Student: How does a binder grip a site where greasy and aromatic side chains lie among charged ones, many of them acidic? The target is a bacterial SRPBCC domain-containing protein, and the design is a 67-residue minibinder.

Target sequence: MLKVADQISINAPIHKIWDILTNPKFIKEWDDIPENNSGEFLRLNSVIEWEGHAKMVVTEFDELKTLKLNLFLPKAKLDPSEYDVSYQYTLTQNENIVLKFEIGDFSPLPNAEDYHESTIEWLETAKVKIKELAES

Starting binder: QRRETREEREEREARRARKLRRRAARELARAYRRKHGRTAGPPFAELIKVPHMDLAELEALLERLQQ

The predicted pose of the binder on its target:
């Protein structure tokens, strides 16, 4: 089982945090978006594709609560039916908003530990950028 | 005078590639912080490529990151 899980506490309105996760203009600030992206907000069945390397499809979209994208890797040399890798963002209202990240499971993939390590490195900075954007 | 077989060379290169992959994500993150500031990090698209890079691609990446 190779998963990445983390959470951060954010002092910002929940609607602003949701915009940061779903609006390509904000996503460009904490990550990147392919040049050919439509610019439309993410919603159920939205697709983000990095030419030849990765595709993300929104498979769960519960506004202000849950955003889940499934990852497809054309270069993993494995049929997509052989793995189920998702990136899940969950918002919970406490005193502040808690943003929870649940990513994986990378175990079925060839070089699974390398995908896992890359994801740890990505999340380490992405979570901070999201928090900074929300609280600015 | 020992000569390396083709299979031995391929195994050695595979082991080296695995070692470089394990380090590359961290080195990529460090390089971004050095060049772009305290909260900078590589985007998803750069990090997700690392696990399917071959040895030559990994060596080229790590060389670039040292500059």
């Amino acid at each position: 089982m190779l998963k990445v899980a983390d959470q951060i506490s954010i002092n910002a309105p929940i609607h602003k945090i949701w915009d940061i996760l779903t609006n390509p203009k904000f996503i460009k600030e904490w990550d990147d978006i392919p040049e050919n992206n439509s610019g439309e907000f993410l919603r159920l069945n939205s697709v983000i594709e990095w030419e030849g390397h990765a595709k993300m499809v929104v498979t769960e979209f519960d506004e202000l609560k849950t955003l889940k994208l499934n990852l497809f890797l054309p270069k993993a040399k494995l049929d997509p039916s052989e793995y189920d890798v998702s990136y899940q963002y969950t918002l919970t209202q406490n005193e502040n908003i808690v943003l929870k990240f649940e990513i994986g499971d990378f175990s079925p993939l060839p070089n699974a530990e390398d995908y896992h390590e890359s994801t740890i490195e990505w999340l380490e900075t992405a979570k901070v950028k999201i928090k900074e954007l929300a609280e600015s | 005078q020992r000569r390396e077989t083709r299979e031995e060379r391929e195994e050695r290169e595979a082991r080296r590639a695995r070692k470089l992959r394990r380090r590359a994500a961290r080195e990529l993150a460090r390089a971004y912080r050095r060049k772009h500031g305290r909260t900078a990090g590589p985007p998803f698209a750069e990090l997700i490529k690392v696990p399917h890079m071959d040895l030559a691609e990994l060596e080229a990446l790590l060389e670039r990151l040292q500059q």

Tutor: It has to cover nonpolar surface while leaving polar groups with partners or water. Every structure and binding effect we discuss is a computed prediction, with no laboratory measurement behind it. Each step makes one or more swaps in the parent, meaning the best design so far.

Student: Does A45N, in the binder's second helix, improve the fit to the target?

Tutor: No, predicted binding is about unchanged, so the parent stays. Asparagine rests against target Trp50 just as alanine does, and its amide finds no partner.

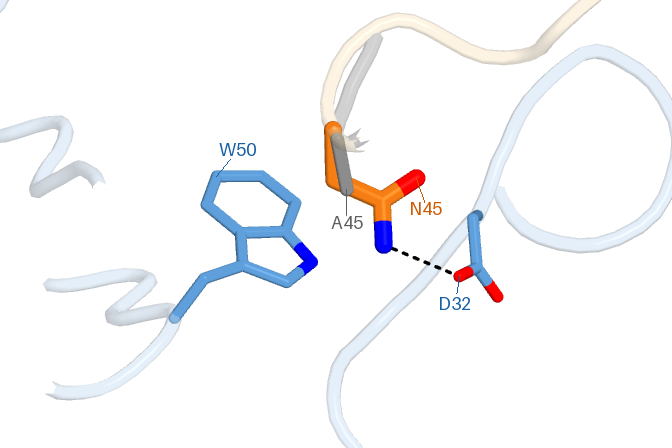
A45N is shown near target Asp32 and Trp50, with the old side chain gray, the new one orange and target residues blue. In every panel, a dashed line is a polar contact in that particular model; the text goes by what most predictions agree on, which may be fewer bonds.

Student: Does A45G make the binder stick better?

Tutor: Yes, predicted binding improves, and Gly45 is carried forward. It trades packing on target Trp50 for a backbone hydrogen bond to target Asp32, while binder Ile48 gains contact with target Ala54. Removing the side chain may let the backbone settle closer.

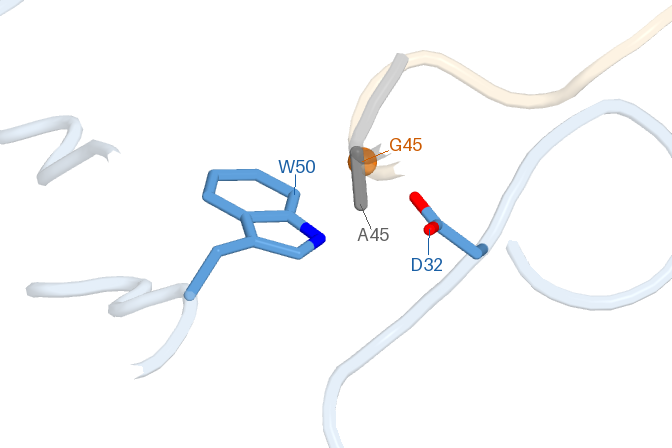
A45G is shown near target Asp32 and Trp50.

Student: Is P42N with F44Y better, worse or a tie?

Tutor: Far worse, by prediction. In the binder's loop, Pro42 only grazes target Trp122, whereas Asn42 hydrogen-bonds to the backbones of target Asp32 and Trp122. In the second helix, binder Phe44 sits in a pocket of target Trp50, Ala54, Met56, Tyr87 and Trp122. Tyrosine adds a hydrogen bond to Tyr87 but loses Ala54 and the backbone bond to target Asp31. Burying a hydroxyl may be costly, though either swap could be responsible.

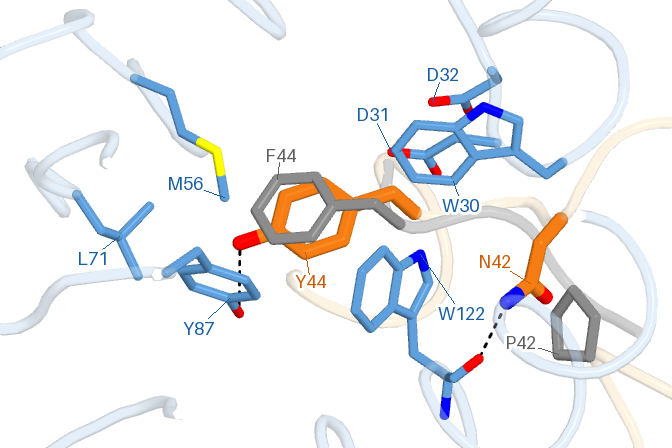
F44Y and P42N are shown with target Asp31, Asp32, Tyr87 and Trp122.

Student: How does F44S fare against the parent?

Tutor: It is predicted to fare far worse. No reliable bound arrangement emerges, so there are no new contacts to read. Serine is presumably too small and polar to replace the ring in that pocket.

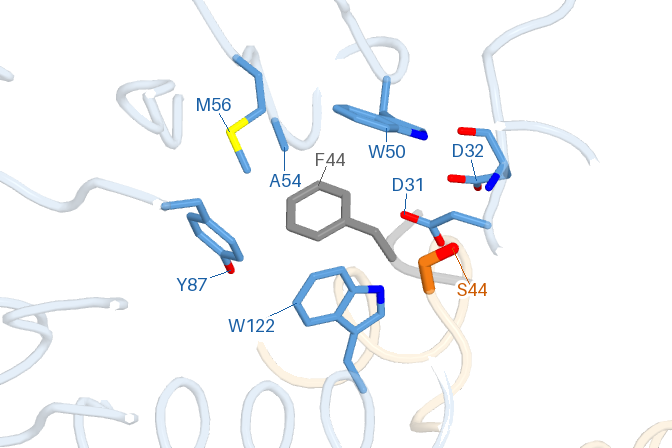
F44S is laid onto the parent's pose among target Trp50, Met56, Tyr87 and Trp122.

Student: Would P43V with L47V disrupt binding?

Tutor: Yes, modelled binding suffers badly. In the parent, loop residue Pro43 lies against target Asp31 and Asp32, while binder Leu47 touches target Glu121 and Trp122 and bonds through its backbone to target Ser118. The variant cannot be placed with confidence. Valine lacks both proline's rigidity and leucine's reach, and either loss might matter.

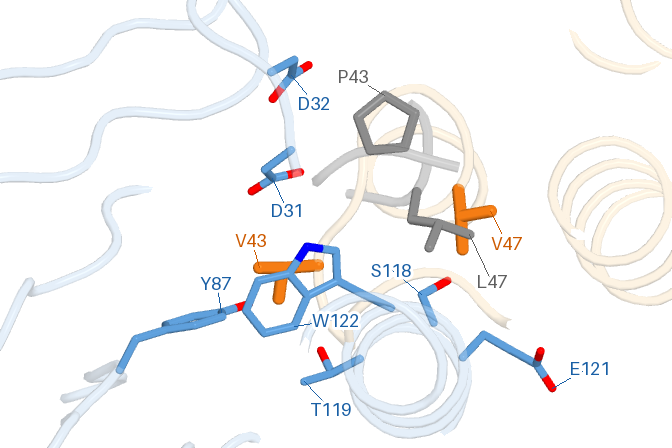
P43V and L47V are shown with target Asp31, Asp32, Ser118, Glu121 and Trp122.

Student: Would P42W with G45K bind less well than the parent?

Tutor: Yes, it is expected to bind far less well. Its position on the target is uncertain. Large side chains may crowd the places where binder Pro42 skims target Trp122 and binder Gly45 bonds to target Asp32, but their effects cannot be separated.

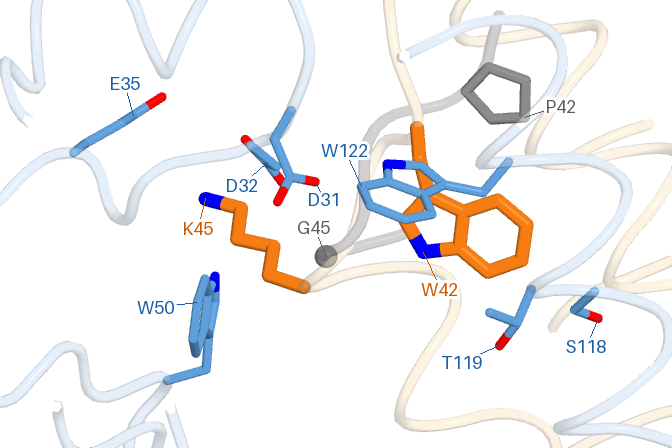
P42W and G45K are shown with target Asp32, Trp50 and Trp122.

Student: Does P42Y alone improve complementarity?

Tutor: No, predicted binding worsens sharply. Tyrosine packs against target Trp122 and Thr125 and makes a backbone bond with target Asp32, yet binder Phe44 loses touch with target Ala54 and Trp122, and binder Leu47 loses its bond to target Ser118. The local gains seem to cost the neighbours their seating.

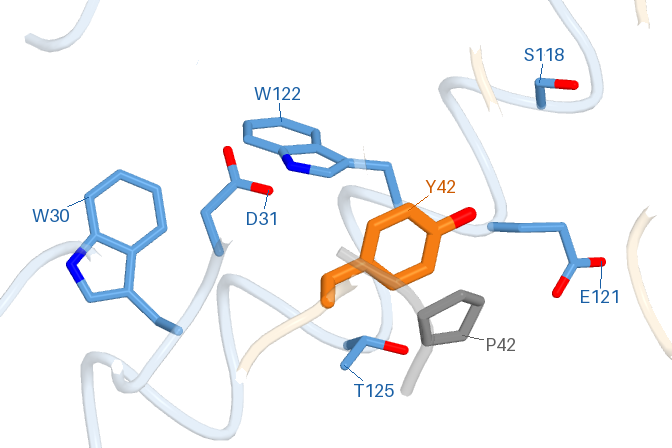
P42Y is shown with target Ser118, Trp122 and Thr125.

Student: What is your view of K49R: does it tighten the hold?

Tutor: No, computed binding stays roughly where it is, and the parent keeps Lys49. Both side chains reach from the second helix to target His53. Arginine adds a hydrogen bond there, while binder Leu47 loses its bond to target Ser118, so the changes may cancel.

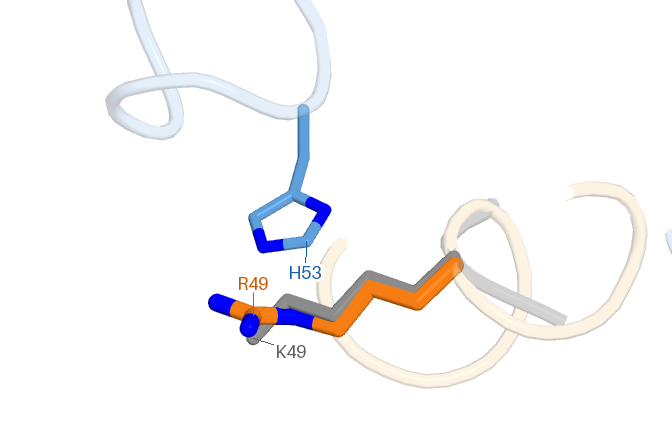
K49R is shown beside target His53.

Student: How would you tag F44K: better, worse or tie?

Tutor: Worse, by a large predicted margin. Lysine keeps most of the ring's neighbours and adds a salt bridge to target Asp31. However, it misses target Ala54, and binder Leu47 loses its contacts with target Ser118 and Glu121. A flexible, charged chain probably fills this nonpolar pocket poorly.

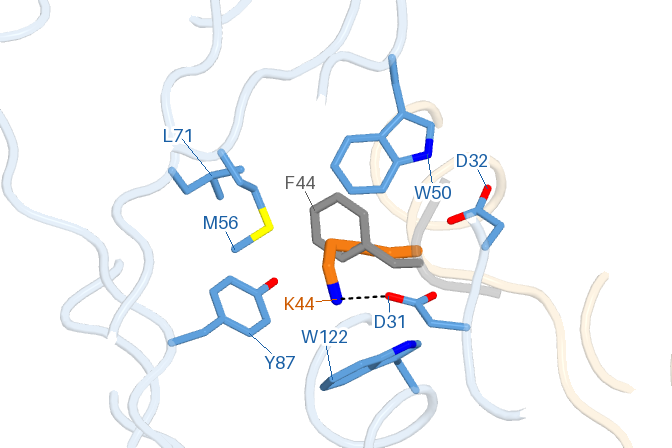
F44K is shown with target Asp31, Trp50, Met56, Tyr87 and Trp122.

Student: How does H52Q with E63A fare?

Tutor: It fares better in the prediction, and both swaps join the parent. Like histidine, Gln52 in the binder's second helix hydrogen-bonds to target His53 and Tyr115, but it also bonds to the backbone of His53. The gain comes despite binder Gly45 losing its bond to target Asp32. Position 63, in the third helix, has no steady target contact before or after. Glutamine is thus the likelier cause, though this step does not isolate it.

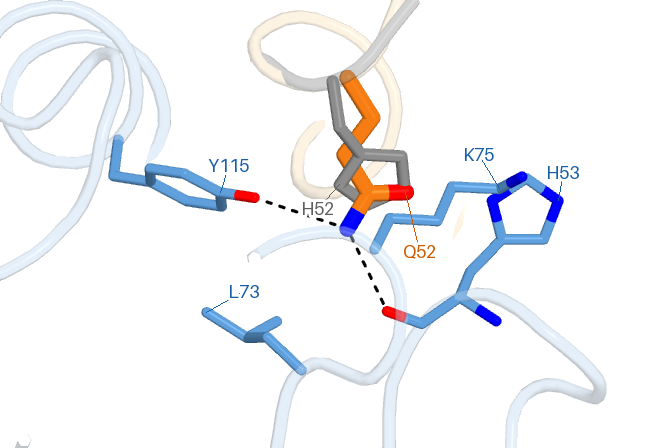
H52Q is shown with target His53, Leu73, Lys75 and Tyr115.

Student: Would Q52E disturb binding?

Tutor: Yes, severely, according to the prediction. Glutamate keeps one hydrogen bond to target His53 but loses those to that residue's backbone and to target Tyr115. It has nearly glutamine's shape, but its carboxylate cannot donate a hydrogen bond, which suggests that a donor matters here.

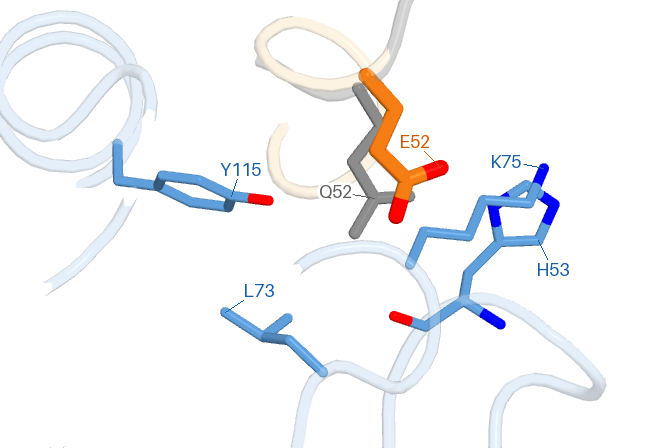
Q52E is shown with target His53, Leu73, Lys75 and Tyr115.

Student: Would R22F, in the first helix, bind less well?

Tutor: No, it is predicted to bind about as well, and Arg22 stays. Either side chain only brushes target Asp114 and Glu117, which may be why so different a residue is tolerated.

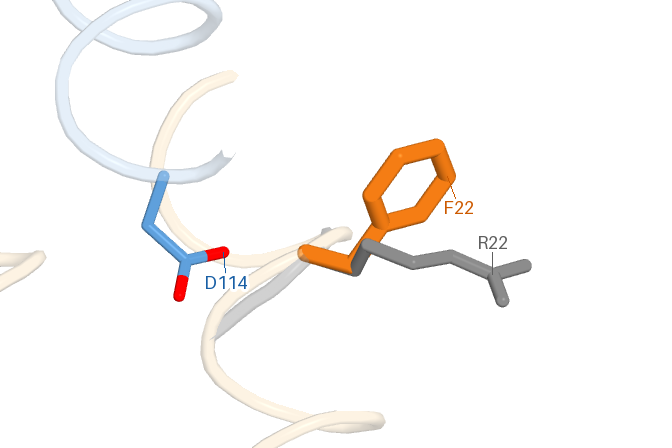
R22F is shown near target Asp114.

Student: Does R21K with I48L make the surfaces match better?

Tutor: No, modelled binding is much worse. Binder Lys21 preserves arginine's salt bridge to target Asp114. Binder Leu48 keeps target Ala54 and Tyr115 but loses isoleucine's contact with target Leu73, and binder Gln52 stops packing against target His53 and Lys75. That points toward the altered branching at position 48, without clearing R21K.

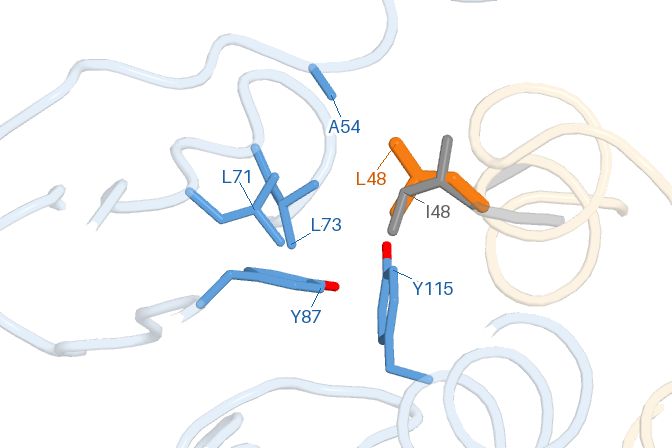
I48L is shown with target Ala54, Leu73 and Tyr115.

Student: Does A25R help the binder stick?

Tutor: Yes, it improves predicted binding and gives the new parent. From the first helix, arginine keeps alanine's contacts with target Glu117 and Ser118 and adds a salt bridge to target Asp114. Binder Gly45 regains its bond to target Asp32, although binder Arg26 loses its bridge to target Glu117. A long, positive side chain plausibly suits this acidic helix face.

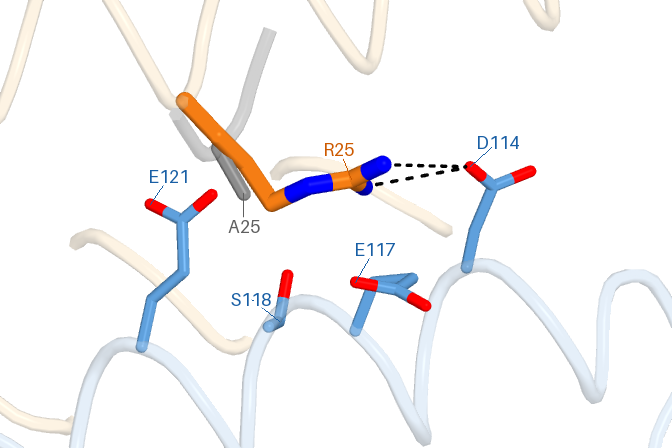
A25R is shown with target Asp114, Glu117, Ser118 and Glu121.

Student: Better, worse or tie for R25Y?

Tutor: Far worse, as computed. Tyrosine lies against target Glu117, Ser118 and Glu121 and hydrogen-bonds to the backbone of target Asp114, but the salt bridge is gone. A new bridge from binder Arg22 to target Glu117 apparently cannot compensate.

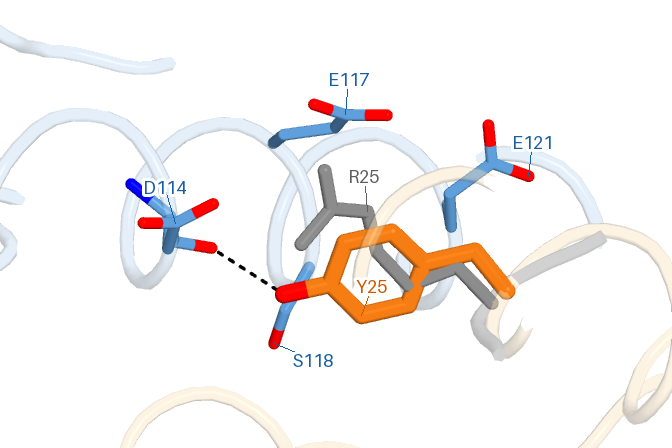
R25Y is shown with target Asp114, Glu117, Ser118 and Glu121.

Student: How does F44L with L47F compare with the parent?

Tutor: It is expected to fare worse. Binder Leu44 keeps most pocket contacts but loses target Ala54, while binder Phe47 adds packing on target Ser118. Nearby, binder Ile48 exchanges target Leu73 and Tyr115 for Trp50, and binder Gly45 loses its backbone bond. Moving the bulk seems to shift the helix's fit, even though both positions stay hydrophobic.

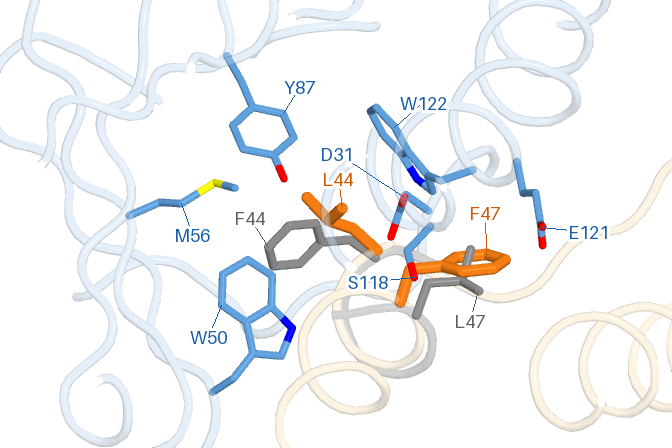
F44L and L47F are shown with target Trp50, Met56, Tyr87, Ser118 and Trp122.

Student: Would R25M with G41Q disrupt binding?

Tutor: Yes, predicted binding falls steeply. Binder Met25 touches only target Ser118, giving up the salt bridge. In the loop, binder Gln41 meets target Thr125 but lacks glycine's backbone bond to target Lys129. Binder Leu47 also loses contacts, and either swap could be the cause.

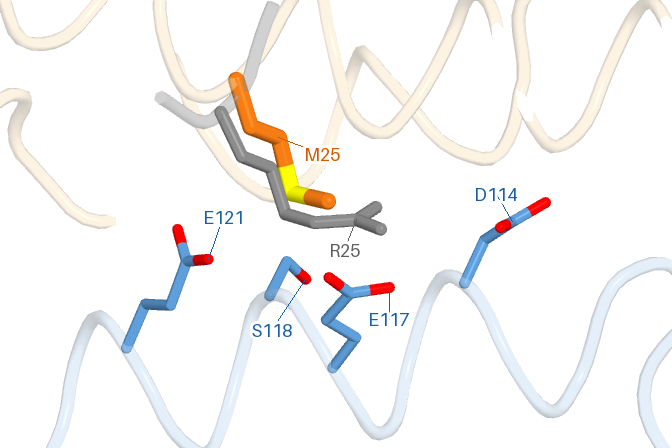
R25M is shown with target Asp114, Glu117, Ser118 and Glu121.

Student: Which design comes out best overall?

Tutor: The one carrying A25R, A45G, H52Q and E63A. It is predicted to bind far better than the start, and its interface is modelled with confidence.

Final binder: QRRETREEREEREARRARKLRRRARRELARAYRRKHGRTAGPPFGELIKVPQMDLAELEALLARLQQ

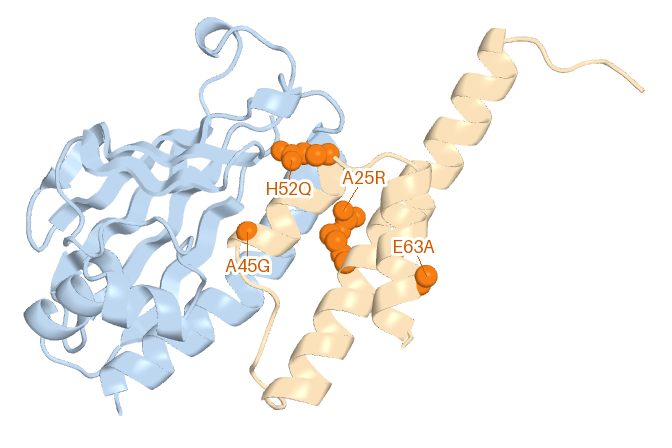
The final complex is shown with the target pale blue, the binder pale orange and side chains that differ from the start as orange spheres.

Student: So what does this target want from a binder?

Tutor: The predictions favor a closely fitted hydrophobic centre on the binder's second helix. Phe44 fills the pocket of target Trp50, Ala54, Met56, Tyr87 and Trp122. Binder Leu47 covers target Glu121 and Trp122, and binder Ile48 meets target Ala54, Leu73 and Tyr115. Leading into that centre, they favor keeping binder Gly41, Pro42 and Pro43, with glycine at 45, although the evidence for 41, 43, 47 and 48 comes only from paired swaps.

Around the edge, they favor a hydrogen-bond donor such as binder Gln52 facing target His53 and Tyr115, and positive side chains such as binder Arg21 and Arg25 facing target Asp114. Binder positions 22 and 49 tolerate the swaps tried. The predictions argue against polar or charged residues at 44, bulky rings at 42, an acid at 52 and giving up arginine at 25. They also suggest judging any new contact by what it costs the neighbouring residues.